User: The target is the ASCH domain protein from Pelosinus: MKAITILQPWAGLIPAGAKTIETRSWSTKYRGPIAIHAAKDQDKKNERIRHIVFRAERLGVIVPELHFGAVIAIADLTNCLKVIGKISLKIGDEKRVAVVLENDIKIMGNELEFGDYTIGRYAWLLKNIKAIDPIPARGQQRIWNWGGDGMRARLKEIRARV

The starting design is a 93-residue minibinder: SLPKKNEIKIQDNGLTKKGMLILLEVTRDALNERIKNLSGKELEEYLNSLAVYIEIRKGSGEIIEKEMTGKEFLERVAKFEKEVEEEERKAAQ

Co-folded model of the target and the binder:
Amino acid sequence: MKAITILQPWAGLIPAGAKTIETRSWSTKYRGPIAIHAAKDQDKKNERIRHIVFRAERLGVIVPELHFGAVIAIADLTNCLKVIGKISLKIGDEKRVAVVLENDIKIMGNELEFGDYTIGRYAWLLKNIKAIDPIPARGQQRIWNWGGDGMRARLKEIRARV
Amino acid sequence: SLPKKNEIKIQDNGLTKKGMLILLEVTRDALNERIKNLSGKELEEYLNSLAVYIEIRKGSGEIIEKEMTGKEFLERVAKFEKEVEEEERKAAQ
Repeated sequence: MKAITILQPWAGLIPAGAKTIETRSWSTKYRGPIAIHAAKDQDKKNERIRHIVFRAERLGVIVPELHFGAVIAIADLTNCLKVIGKISLKIGDEKRVAVVLENDIKIMGNELEFGDYTIGRYAWLLKNIKAIDPIPARGQQRIWNWGGDGMRARLKEIRARV
Repeated sequence: SLPKKNEIKIQDNGLTKKGMLILLEVTRDALNERIKNLSGKELEEYLNSLAVYIEIRKGSGEIIEKEMTGKEFLERVAKFEKEVEEEERKAAQ
């Protein structure tokens, strides 16, 4: 199965249901099943994790126990779209931000706090996200291959759920 | 192949008029929530006194910054929406 490595706490937000879009400076033609791998060690000791968790909790997101160096979710990569426009607005004391992707898809709200939506970057749209018990694995750069024959049978069972 | 003869304009490789309208609708929706219980003279006075600030960033690197009243904003978005609808209607002929 294809996999992508994401730094915590962002990786944990995916099985938590708060994050459904991963942002990257590069695109892919791959579509289909993708494992979400949480990066090892780097962020468990980082002030950045605490600040991001704090901001997520202020937005009403319940941040789960964070696992590192493991696959924590399975999803379907359904689209990869470029960020093509952004609006920032102020009306009285209210501020709002929205972006538009290729094919005129609008993104706003909490998703914008959980990614880098700089124009020209790519939004990777995930659907059918399923949390799994963490499976230890070493991550690799970009999209990489995860699992063997026994893992294929387990993943087929997980993806067949309603 | 004639690679250069047809590329005399800088192309904005991103934001379409429809995409621009989608971004402007975010602002209109926010404004409409503020005014939904206002009418008559009160509504007019509120819209004329309300400041709306917009920054739009495009794929070309162009940045549009505008300040206007709530009334001006609603008028401009309504006009722009009609332009987009007319272009879409003509394209469907």

Where do they meet?

Reply: The binder's second strand pairs with the target's strand at I84–K90. Its first helix lies across target I87, L89, I91, A98 and V100, reaching D104. Every structure and outcome here is computed, and none is measured.

User: How do L15F and G59T together change predicted affinity?

Reply: They probably lower it. In a binder loop, F15 keeps leucine's contact with target G85 and adds V100. T59 retains the backbone hydrogen bond to target I84 and packs against I84 and I119. However, binder I22 loses target V100, and binder L23 loses G85 and K86, so the added bulk may crowd the helix.

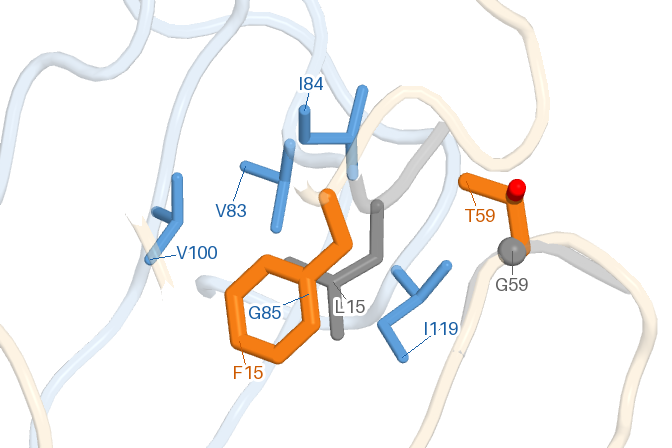
L15F and G59T near target I84, G85, V100 and I119, with old side chains gray, new ones orange and target residues blue. Here and below, any dashes link polar atoms that lie close in one sampled model; the discussion ignores those that don't recur across predictions.

User: Should R57L be avoided?

Reply: Yes, predicted binding drops sharply. R57, in the second strand, makes a backbone hydrogen bond to target K86, but the mutant has no reliable docking position. Leucine could make the same bond, so the contacts don't explain this.

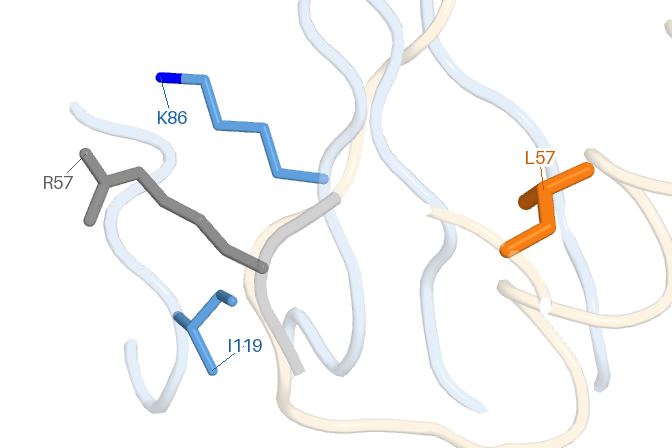
R57L laid onto the earlier pose, beside target K86 and I119.

User: If we introduce I22M, should we expect improvement?

Reply: No, expect no meaningful change. This helix position stays against target D104 and K106 while trading V100 for I105, apparently an even exchange between hydrophobic side chains.

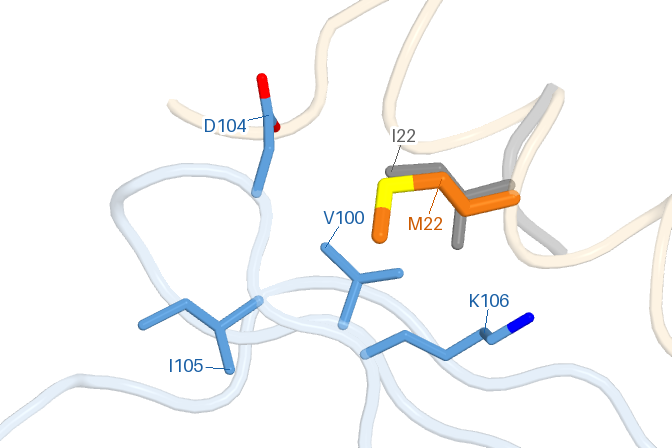
I22M beside target V100, D104, I105 and K106.

User: Is the T27A and R57F mutant predicted to bind more weakly or more strongly?

Reply: More strongly, most likely, making it the best design so far. In the helix, A27 keeps threonine's contact with target L89 but gives up I91. F57 preserves the backbone bond to target K86 and packs against K86 and I119, though binder G59 loses its bond to I84. The flat ring may cover those side chains as leucine could not, but neither mutation can be credited alone.

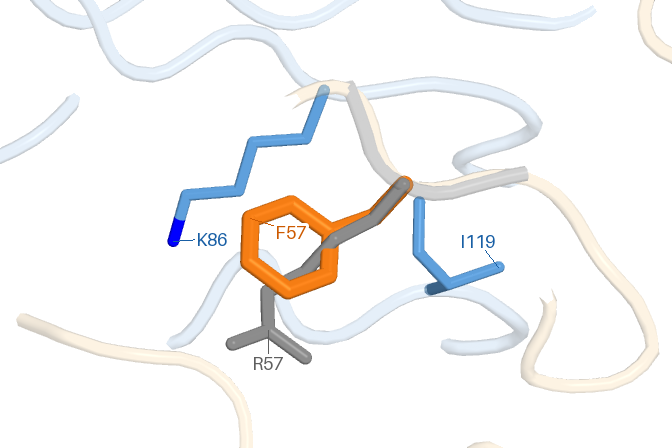
R57F beside target K86 and I119.

User: How do V26I and A30P change predicted affinity?

Reply: They probably lower it greatly. In the helix, I26 adds target K106 and M108 to valine's A98 contact, and P30 touches target R96 as alanine does. Proline lacks the amide hydrogen a helix needs, so distortion is plausible, although I26 could contribute.

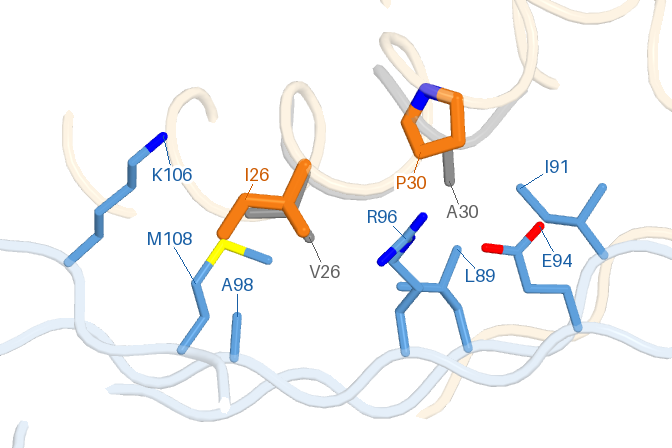
V26I and A30P near target R96, A98, K106 and M108.

User: Should I22V with E55Y be avoided?

Reply: Not necessarily; the pair is predicted to be neutral. The shorter V22 keeps target V100 and K106 but loses D104. In the second strand, Y55 retains the backbone bond to target S88 and also rests against it. These effects may be small or may cancel.

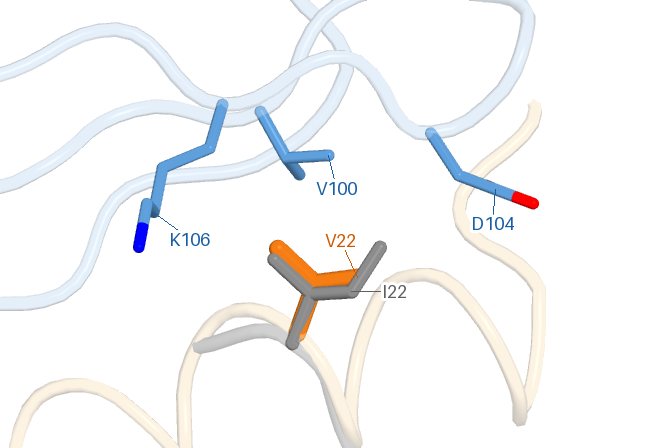
I22V beside target V100, D104 and K106.

User: If we introduce K58R, should we expect improvement?

Reply: No, expect much the same binding. Both positive side chains only graze target I84 and I119 from the second strand. Binder F57 loses its I119 contact, at no evident cost.

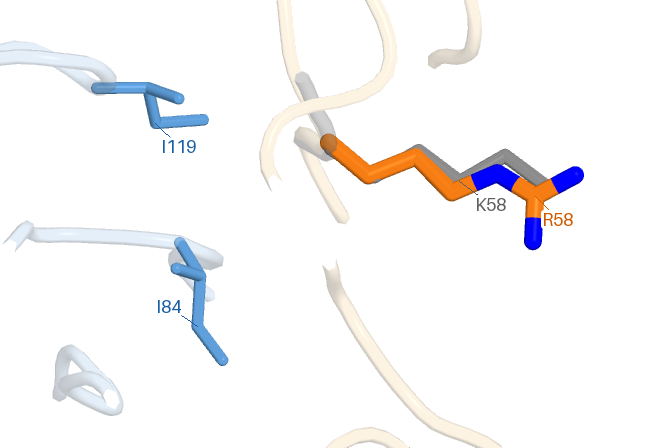
K58R near target I84 and I119.

User: Is the E55K mutant's predicted binding weaker or stronger?

Reply: Stronger, most likely, so K55 joins A27 and F57 in the best design so far. Lysine makes the same backbone bond to target S88 as glutamate, and binder G59 regains its bond to I84. The strands may pair better, but the contacts don't show why reversing the charge helps.

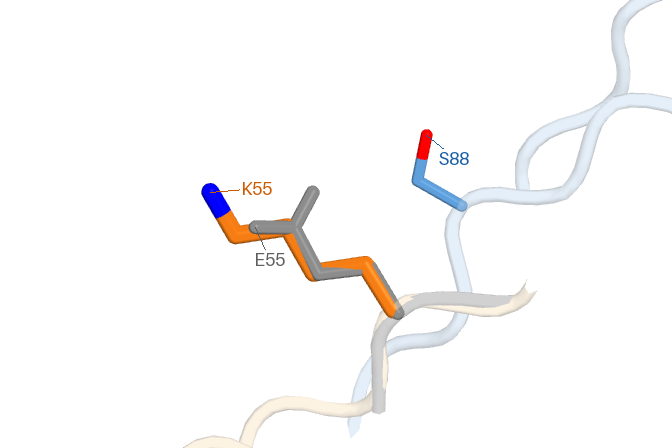
E55K beside target S88.

User: How does K18E change predicted affinity?

Reply: It probably lowers it a great deal. K18, early in the helix, lies against target D104. Glutamate still touches it but puts two negative charges together, which likely repel. Farther along, binder R34 loses its hydrogen bond to the target's I91 backbone and its salt bridge with D93.

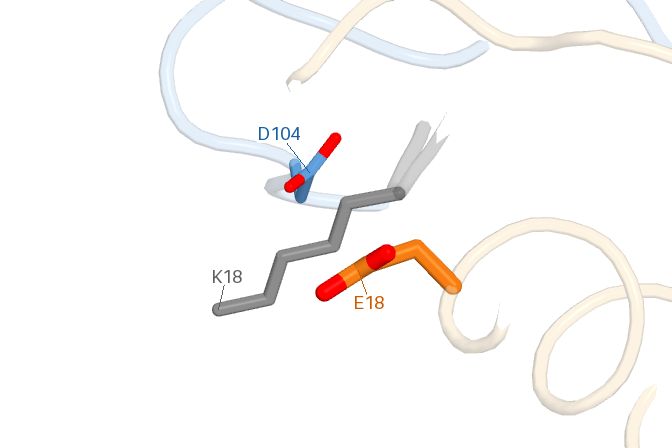
K18E beside target D104.

User: Should Y53K be avoided?

Reply: No, it boosts predicted binding and is carried forward. Y53, in the second strand, makes a backbone bond to target K90, whereas K53 has no lasting contact. The binder shifts: its L50 and V52 leave target I91, and its R34 loses the hydrogen bond there. The first strand moves in, with binder N6 against target I91, E7 bonded to K90's backbone and I8 against I87. The gain seems to come from this new pairing.

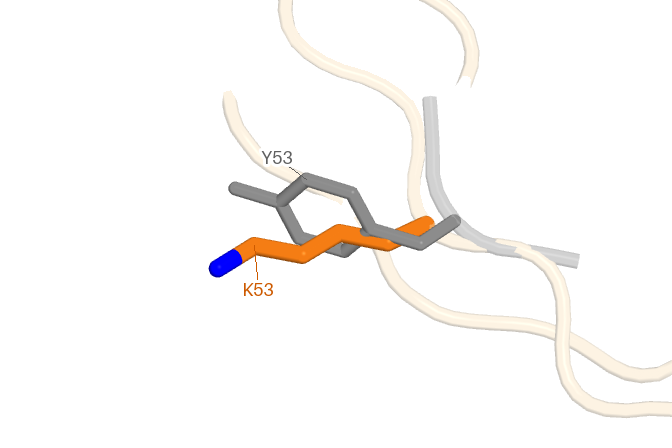
Y53K, with the old binder laid onto the new pose and no target residue close enough to draw.

User: If we introduce Q11E and R34Q, should we expect improvement?

Reply: No, expect little difference. In the first strand, E11 keeps glutamine's backbone bond to target K86 and contact with I119, and adds packing against K86. In the helix, Q34 touches target I91 as arginine does. With these contacts preserved, charge may matter little here.

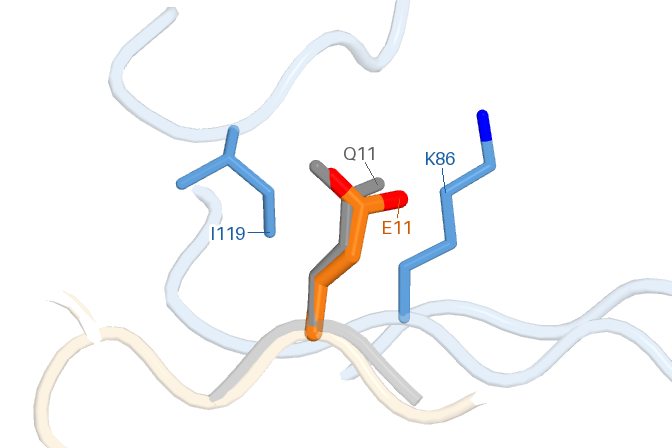
Q11E beside target K86 and I119.

User: Is the K9E mutant expected to bind more weakly or more strongly?

Reply: Probably neither. This first-strand position bonds to target S88 through its backbone, which either residue can do.

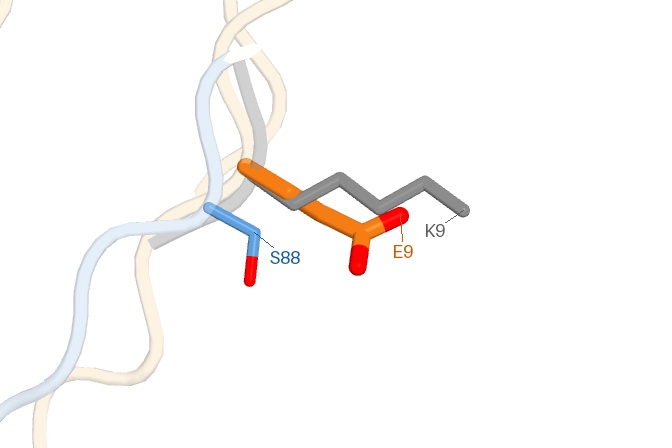
K9E beside target S88.

User: How does K18R change predicted affinity?

Reply: It probably leaves it unchanged. Arginine lies against target D104 as lysine does and keeps the positive charge, consistent with repulsion being glutamate's problem.

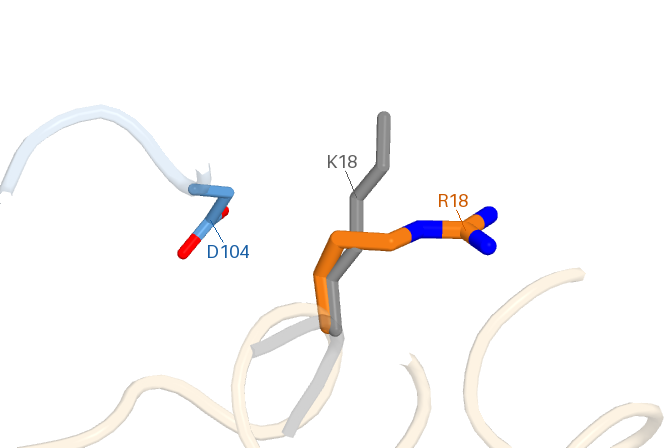
K18R beside target D104.

User: Should I10D with L15Y be avoided?

Reply: Yes, predicted binding falls steeply. I10, in the first strand, packs against target I87, while D10 holds no stable contact. Y15 keeps leucine's contacts with target I84 and G85 but loses V100. The binder shifts again: its N6, E7 and I8 lose their contacts, while its L50 and V52 return to target I91 and its A51 bonds to G92's backbone. Aspartate would suit hydrophobic I87 poorly, though tyrosine's bulk may share the blame.

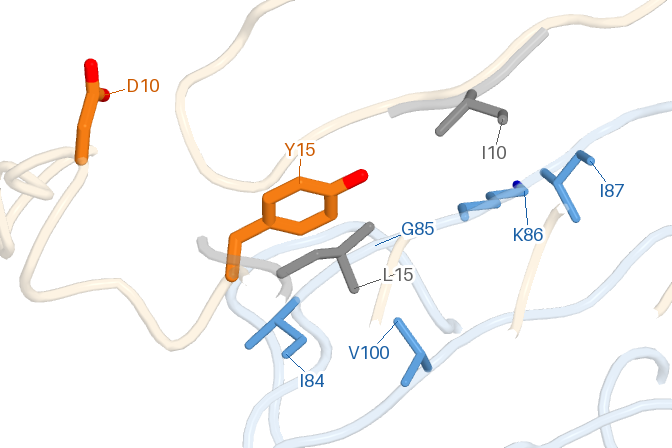
I10D and L15Y near target I84, G85, I87 and V100.

User: If we introduce E7Y, should we expect improvement?

Reply: No, expect roughly equal binding. Y7 keeps the first strand's backbone bond to target K90 and packs against L89 and K90. Binder I8 loses its packing on target L89, as does binder T16 on D104, perhaps offsetting the additions.

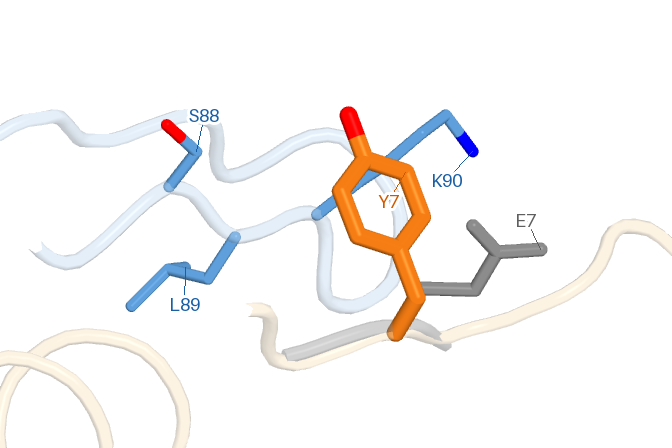
E7Y beside target S88, L89 and K90.

User: Which design is best overall, and what does this target want?

Reply: The best carries T27A, Y53K, E55K and R57F, and is predicted to bind far better than the start, with a confidently modelled interface: SLPKKNEIKIQDNGLTKKGMLILLEVARDALNERIKNLSGKELEEYLNSLAVKIKIFKGSGEIIEKEMTGKEFLERVAKFEKEVEEEERKAAQ

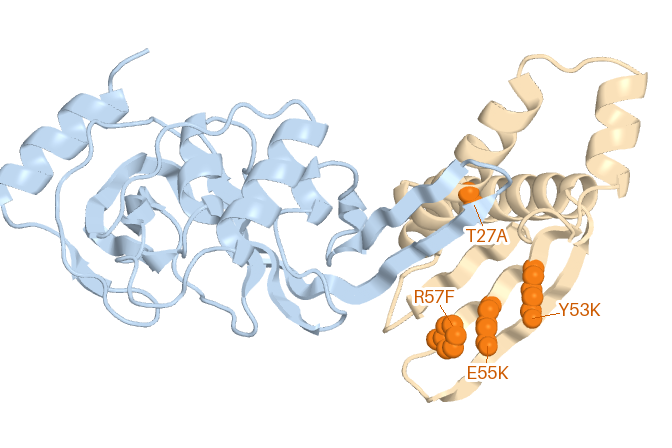
The final complex, with the target pale blue, the binder pale orange and side chains that differ from the start as orange spheres.

The predictions favor backbone pairing along the target's exposed strand, with binder E7, K9, Q11 and N13 bonded to target K90, S88, K86 and I84. Side chains at binder positions 7, 9 and 11 appear fairly free to vary.

Hydrophobic packing supports that pairing: binder I8, I10, L23 and V26 cover target I87, while binder L15 and I22 meet V100. Position 22 tolerates methionine or valine, and small alanines at 27 and 30 fit against target L89 and R96. Beside target D104, the predictions favor lysine or arginine at binder position 18, with T16 supplying a hydrogen bond.

The clearest thing to avoid is a negative charge at binder position 18. Aspartate at 10, aromatic residues at 15 and proline at 30 also look risky, though each appears only alongside another mutation. Leucine at 57 is disfavored in the starting pose.